Designing a small binder for a helical HPt domain

The site on this HPt domain-containing protein from Paracoccaceae poses a problem of mixed chemistry. Its helices expose leucines and valines right beside glutamates, aspartate and arginines. A binder has to cover the greasy patches while leaving the charged groups either a partner or access to water.

Target sequence: MKRKGNEALRPVVQLRTIEPVKVQEETIAALYAQLGPKAAERLLLNAVEELANTLVAMEAAVAGNDLPGLNAAIGSLVPLARKVGLGALEGVAHDLRTCMKRGDDIAAQAVLARILRLGDRSLSKISNIEDMRG

The starting design is a minibinder of 87 residues: SKRLKVLFLALESVQEFADSEELDEETIDKIIESLRKDLKDEGVDEDLTEEVLEKVKDAMRKVAKGKSPYVASRDLINGLRKIFKKQ

Predicted structure:
């Protein structure tokens, strides 16, 4: 169901052809249950800020060819993604680490591009948690 | 959570602008008016709405000047969180 020249769509909204980022609802529900609404909100706002900082750091490390910086950013991204239920982003971060350990630069570039796209979309999806619950 | 919803709508607006064919003030105005309506529909008061719209405009103008969308989004998140603390 990929949009090409606008001939397709589905649901119109539908203007998105990129697979949506999914937040694991059970992880979010557990946060609300454990912390209550106000503390869960604060944790999620903090997580969105931390994700944005990490994406900026990853982009800068790539532009500066800073492998240690990129490794540090991946190290920050994995536990953050796990904490808020961003399983796809967590998985791609692990894939990037594997590509880097192998020295497979072509695969690493492809995976990095995917991380940056998923990360950007993840910022809004974490923020839209209540809609996902309803 | 009202704060998370406001952040969602703001970030989606910047993403919509970044994906637009034209990164000009007319496109900014169009998206801003759509965002104003969405915030009103969510029950956000006018003072908060106008503060949010100013931060979103700033972010979209950074994108129009060629700044990284990740930097623009980070700055927007920080700006909105400061606004939320005043509430």
């Amino acid at each position: 169901m990929k949009r090409k020249g606008n001939e397709a769509l589905r649901p119109v909204v539908q203007l998105r052809t990129i697979e949506p980022v999914k937040v694991q609802e059970e992880t979010i529900a557990a946060l609300y249950a454990q912390l209550g609404p106000k503390a869960a909100e604060r944790l999620l706002l903090n997580a969105v800020e931390e994700l944005a900082n990490t994406l900026v750091a990853m982009e800068a490390a790539v532009a500066g060819n800073d492998l240690p910086g990129l490794n540090a950013a991946i190290g920050s991204l994995v536990p953050l993604a796990r904490k808020v239920g961003l399983g796809a982003l967590e998985g791609v971060a692990h894939d990037l680490r594997t590509c880097m350990k192998r020295g497979d630069d072509i695969a690493a570039q492809a995976v990095l591009a995917r991380i940056l796209r998923l990360g950007d979309r993840s910022l809004s999806k974490i923020s839209n948690i209540e809609d996902m619950r309803g | 959570s009202k704060r998370l919803k406001v952040l969602f709508l703001a970030l989606e607006s910047v993403q919509e602008f970044a994906d637009s064919e034209e990164l000009d003030e007319e496109t900014i105005d169009k998206i801003i008016e759509s965002l104003r309506k969405d915030l009103k529909d969510e029950g956000v008061d006018e003072d908060l709405t106008e503060e949010v719209l100013e931060k979103v405009k700033d972010a979209m103008r950074k994108v129009a000047k060629g700044k990284s969308p990740y930097v623009a989004s980070r700055d927007l998140i920080n700006g909105l969180r400061k606004i939320f603390k005043k509430q």

It meets the target mainly through its first and fourth helices. Each mutant is built on the best design so far and compared with it. None was made or assayed, so all structures and binding effects here are computed predictions.

Mutant 1. The binder gets glutamine in place of Tyr70, a fourth-helix residue that lies against the target's Leu55, Glu59, Leu116 and Asp120 and hydrogen-bonds to the Leu116 backbone. As a result, a great deal of predicted affinity is lost, and the starting design stays. Gln70 touches Leu116 and hydrogen-bonds to Asp120 but no longer reaches Leu55 or Glu59, and some first-helix contacts also vanish. Glutamine is probably too short to span this patch.

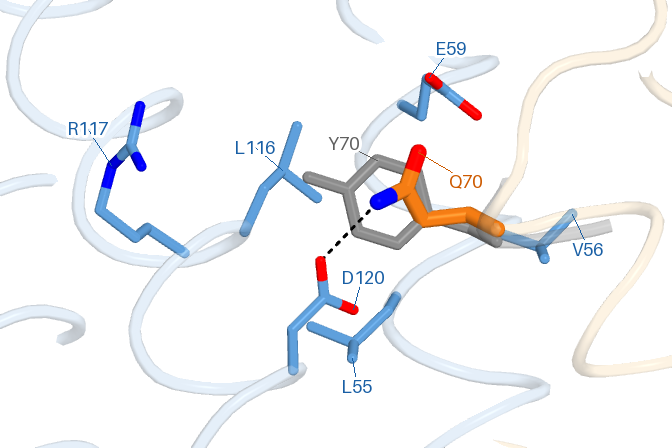
Glutamine in place of Tyr70 near the target's Leu55, Glu59, Leu116 and Asp120, with the old side chain gray, the new one orange and target residues blue. Dashes in these pictures mark polar contacts in a single prediction; the text follows the consensus of the predictions, so the two can differ.

Mutant 2. Next comes leucine in place of Asn78, which only grazes the target's Glu49 from the fourth helix. The prediction is an improvement, making this the best design so far. Leu78 settles against Glu49. A glutamate has nonpolar carbons beneath its charged tip, which leucine may cover, and leucine also suits a helix better than asparagine does.

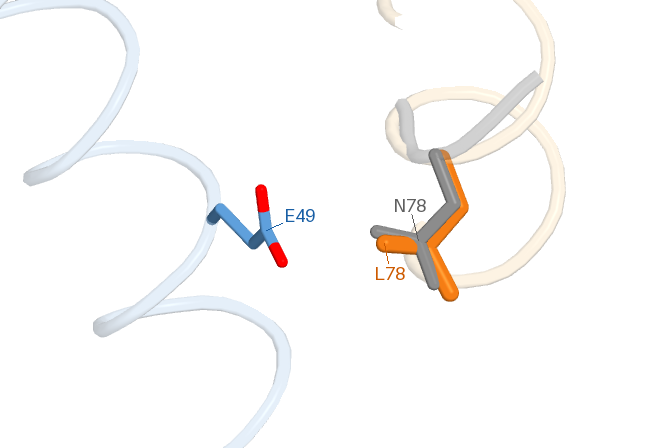
Leucine in place of Asn78, beside the target's Glu49.

Mutant 3. The binder is changed by tyrosine in place of Phe8, which rests on the target's Ser124, Ser127 and Asn128, and arginine in place of Tyr70, which spans the patch from Leu55 to Asp120. What follows is enhanced predicted binding, and both mutations carry forward. Tyr8 keeps the same neighbors. Arg70 covers the same patch as tyrosine and adds salt bridges to the target's Glu59 and Asp120. Reach combined with positive charge is a plausible explanation, though Tyr8 may share the credit.

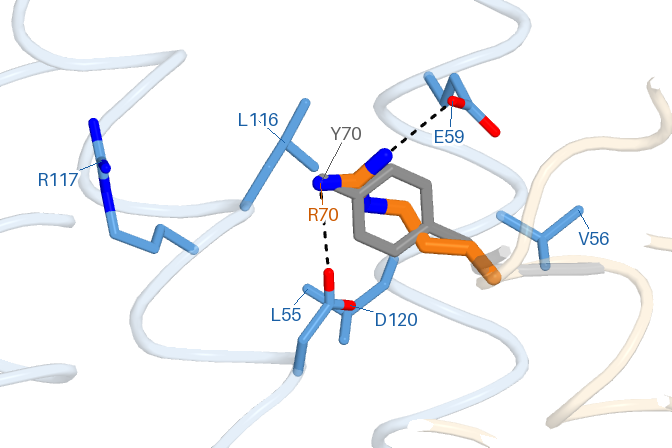
Arginine in place of Tyr70, among the target's Leu55, Glu59, Leu116 and Asp120.

Mutant 4. This one has histidine in place of Lys5, which hydrogen-bonds to the target's Asn128, and methionine in place of Ile77, which sits against its Val48 and Glu49. The computed effect on binding is a reduction, so neither is kept. His5 only brushes Ser127 and Asn128, while Met77 retains isoleucine's partners. The lost hydrogen bond or methionine's greater flexibility could be responsible, but the two are not separated.

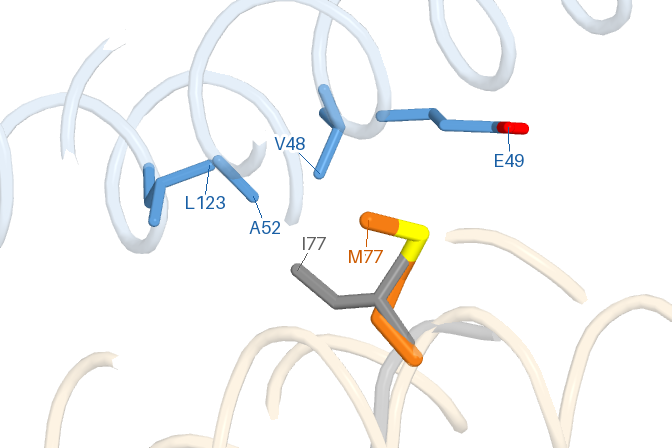
Methionine in place of Ile77, near the target's Val48 and Glu49.

Mutant 5. The fourth helix takes proline in place of Val71, which touches the target's Val56, and phenylalanine in place of Leu78, the neighbor of its Glu49. After these mutations, predicted affinity is about level with the best design so far, which stands. Pro71 still meets Val56, and is probably tolerated because it is near the start of the helix. Phe78, though larger, hardly reaches Glu49.

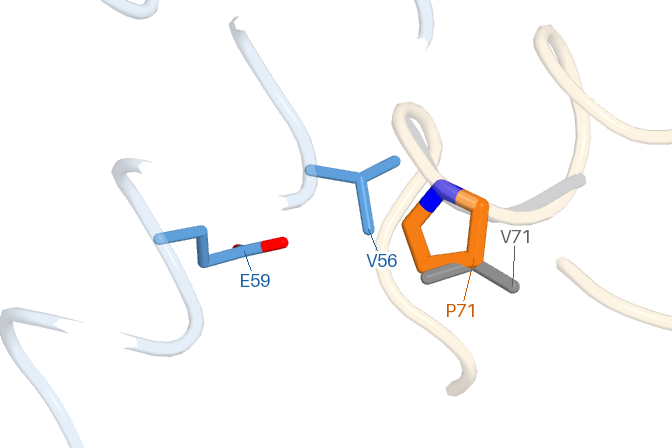
Proline in place of Val71, near the target's Val56 and Glu59.

Mutant 6. Here the binder has phenylalanine in place of Ser1, which hydrogen-bonds to the target's Glu41, and lysine in place of Arg74, which lies across its Ala52, Asn53 and Val56. Predicted affinity is neither appreciably gained nor lost, and the pair is dropped. Phe1 finds no lasting partner, while Lys74 keeps Asn53 and Val56. The terminal hydrogen bond may be worth little, and lysine seems an adequate stand-in for arginine.

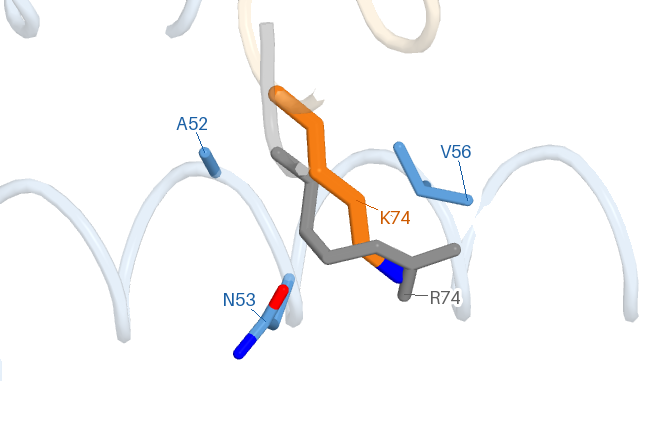
Lysine in place of Arg74, by the target's Ala52, Asn53 and Val56.

Mutant 7. The first helix gets glutamine in place of Glu12, which touches and hydrogen-bonds to the target's Ser124. The prediction is essentially no change, so Glu12 stays. Gln12 preserves the hydrogen bond, suggesting that the serine is content with a neutral partner.

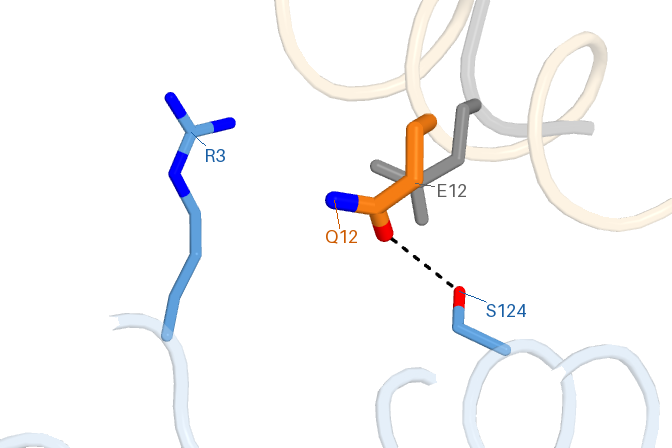
Glutamine in place of Glu12, with the target's Ser124 and Arg3.

Mutant 8. The binder is changed by arginine in place of Lys85, which sits late in the fourth helix without a persistent target contact. No net effect on binding is predicted, and the mutation is left behind. Arg85 finds no partner either, as might be expected of a like-for-like swap away from the interface.

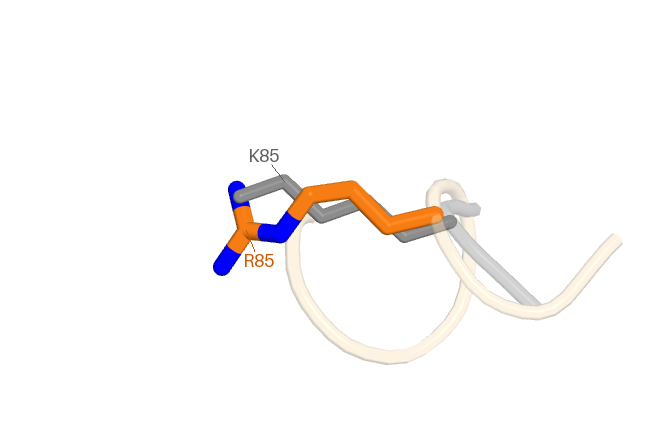
Arginine in place of Lys85, with no target residue close enough to draw.

Mutant 9. This pair is glutamine in place of Lys5, the partner of the target's Asn128, and glutamate in place of Arg81. That arginine hydrogen-bonds to the target's Asn46 and Leu45 backbone and forms a salt bridge with Glu49. The computed effect is roughly neutral, and neither is adopted. Gln5 only skims the target, while Glu81 gives up the whole network and puts a negative charge near Glu49. The contacts do not explain why this costs so little.

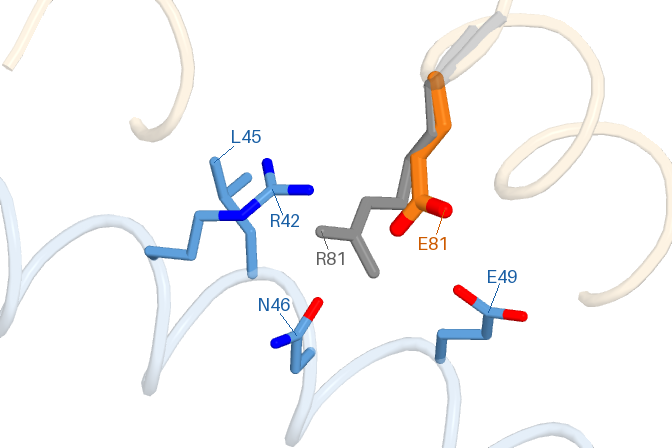
Glutamate in place of Arg81, near the target's Leu45, Asn46 and Glu49.

Mutant 10. The binder takes glutamine in place of Arg70, which bridges the target's Glu59 and Asp120, and asparagine in place of Leu78, which leans on its Glu49. After this, the binder shows a loss in predicted affinity, so Arg70 and Leu78 remain. Gln70 touches only Asp120, and Asn78 hydrogen-bonds to the target's Asn53. The binder's Arg74 takes over the salt bridges, apparently without making up the difference. The result agrees with mutants 1 and 2, where glutamine and asparagine were each the poorer choice.

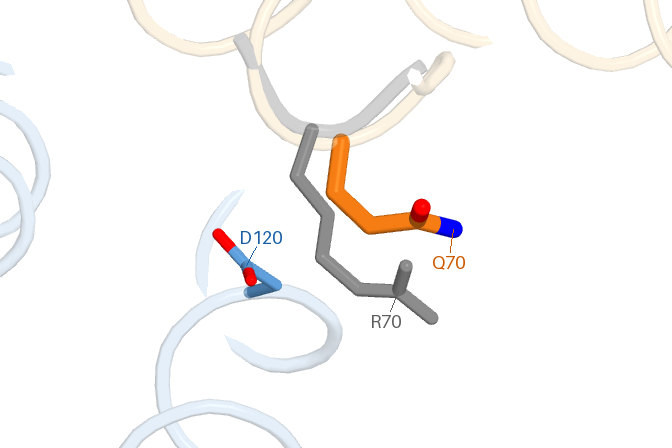
Glutamine in place of Arg70 beside the target's Asp120, with the old binder laid onto the new pose.

Mutant 11. Now there is aspartate in place of Arg3, which lies against the target's Glu41 and Leu45, and serine in place of Val71, which meets its Val56. As a result, predicted affinity is gained, and this becomes the best design so far. The local contacts offer no reason, since Asp3 sits near the like-charged Glu41 and Ser71 makes only glancing contact. Elsewhere, the binder's Glu12 gains a salt bridge to the target's Lys125, and its Gln15 reaches Arg121. A small resettling of the first helix may help, but neither mutation can be credited alone.

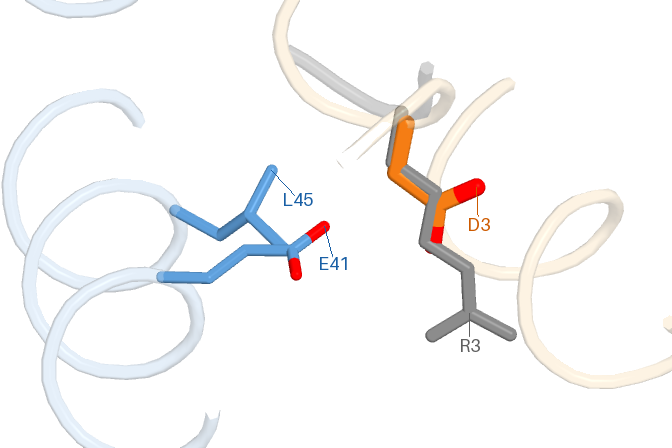
Aspartate in place of Arg3, near the target's Glu41 and Leu45.

Mutant 12. The fourth helix gets leucine in place of Ser73, which just brushes the target's Leu123. The prediction is little change from the best design so far, and serine stays. Leu73 does fit against the target's Asp120 and Leu123, but the binder's Arg70 loses a backbone hydrogen bond with Asp120, and its Gln15 leaves Arg121. Gains and losses may cancel.

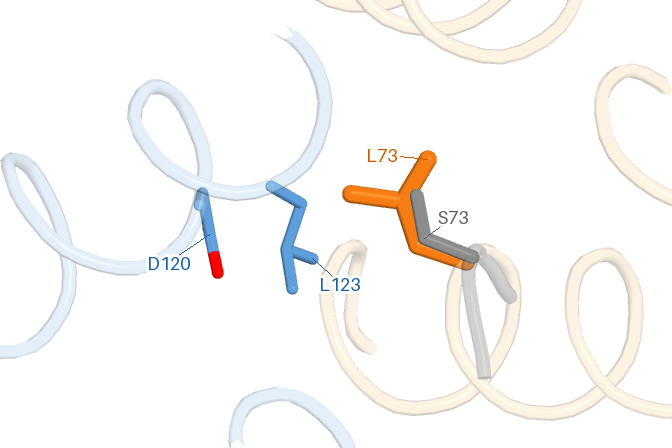
Leucine in place of Ser73, by the target's Asp120 and Leu123.

Mutant 13. The binder is changed by glutamate in place of Gln15, which rests on the target's Arg121, and threonine in place of Asp19, which forms a salt bridge with that same arginine. Impaired binding is predicted, and both are discarded. Glu15 picks up a salt bridge to Arg121, but Thr19 has no stable contact, and the binder's Glu12 loses its bridge to Lys125. Moving the acid along the helix seems a poor trade.

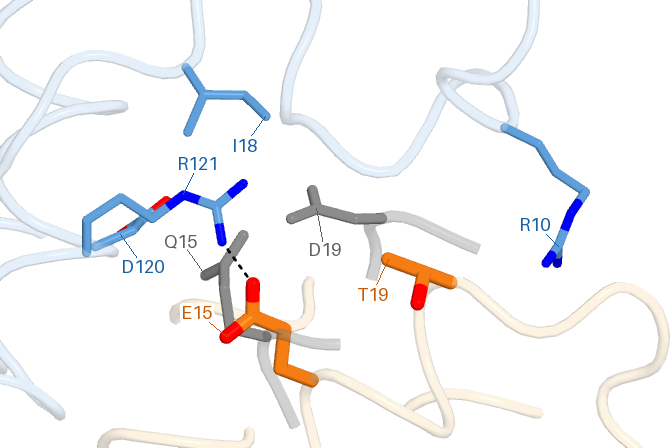
Glutamate in place of Gln15 and threonine in place of Asp19, near the target's Asp120 and Arg121.

Mutant 14. This one has isoleucine in place of Leu11, which nestles against the target's Leu123 and Ser124, and alanine in place of Arg81, the partner of its Leu45, Asn46 and Glu49. The computed effect is a reduction in binding, so neither is kept. The pose shifts, Ile11 scarcely meets the target, and Ala81 touches only Glu49. Since mutant 9 tolerated losing Arg81, suspicion falls on isoleucine's different branching, though this is not isolated.

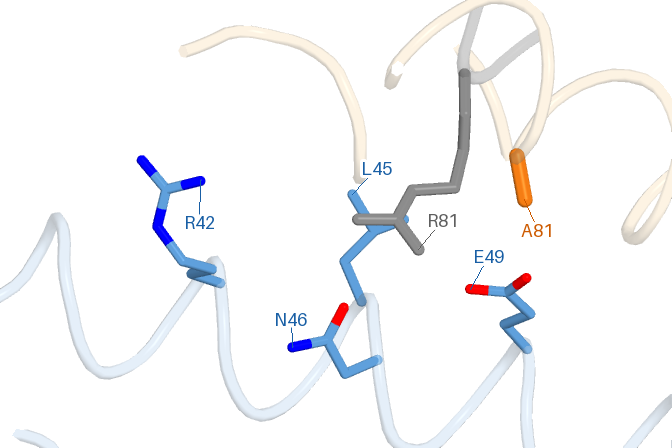
Alanine in place of Arg81, near the target's Leu45, Asn46 and Glu49.

Mutant 15. The binder takes glutamate in place of Gln15, next to the target's Arg121, and tyrosine in place of Pro69, which touches its Asp120. Afterward, predicted affinity is about on a par with the best design so far, which is retained. Glu15 forms a salt bridge with Arg121, and Tyr69 stays against Asp120. Glu15 thus looks tolerable, pointing to the removal of Asp19 as the likelier problem in mutant 13.

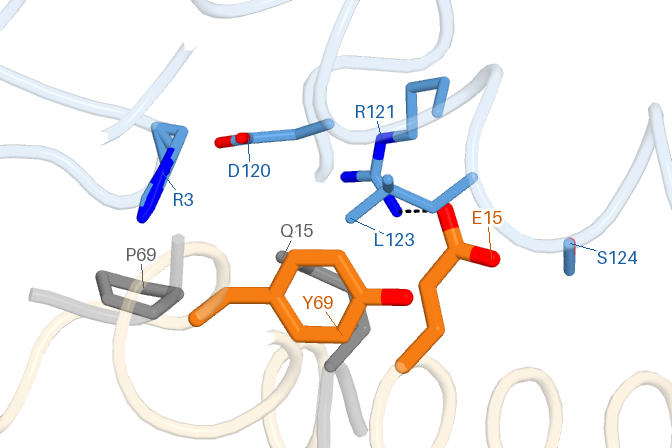
Glutamate in place of Gln15 and tyrosine in place of Pro69, with the target's Asp120, Arg121 and Leu123.

Mutant 16. The first helix gets threonine in place of Leu4, which sits among the target's Glu41, Leu44, Leu45, Ser127 and Ile129, and histidine in place of Leu11, which meets its Leu123 and Ser124. As a result, predicted affinity is lost, and the leucines stay. Thr4 no longer reaches Leu44 or Ser127. His11 keeps its neighbors and adds a hydrogen bond to Ser124, while the binder's Leu7 comes away from the target's Val48. Polar side chains probably suit this greasy stretch poorly, though the blame cannot be divided.

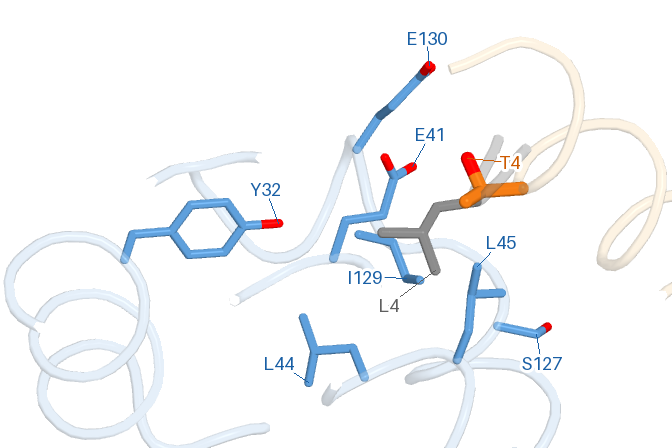
Threonine in place of Leu4, among the target's Glu41, Leu44, Leu45, Ser127 and Ile129.

The best design overall is mutant 11, which carries Asp3, Tyr8, Arg70, Ser71 and Leu78. It is predicted to bind far better than the start, with a confidently modelled interface.

Final sequence: SKDLKVLYLALESVQEFADSEELDEETIDKIIESLRKDLKDEGVDEDLTEEVLEKVKDAMRKVAKGKSPRSASRDLILGLRKIFKKQ

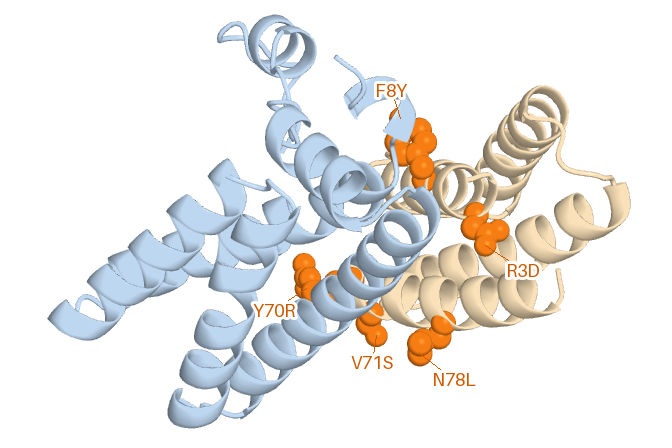
The final complex, with the target pale blue, the binder pale orange and side chains that differ from the start as orange spheres.

So what does this target want? On the binder's fourth helix, the predictions favor a large, far-reaching side chain at position 70 to cover the target's Leu55 and Leu116. The best design uses arginine, which also pairs with Glu59 and Asp120. They also favor leucine at 78 against the target's Glu49 and, less certainly, isoleucine at 77 over its Val48.

On the first helix, the evidence comes mostly from paired mutations. It favors leucines at binder positions 4 and 11, facing the target's Leu44, Leu45 and Leu123, and an acid at 19 for its Arg121. Both aromatics tried at 8 keep the same contacts, and position 12 accepts an acid or an amide. Asp3 and Ser71 are supported only as a pair.

The predictions argue most strongly against glutamine at binder position 70, and also against asparagine at 78 and making the first-helix leucines polar. Extra contacts alone are no guarantee: Leu73 adds some without a predicted gain, and even Arg81's extensive network can be given up in one mutant at little predicted cost.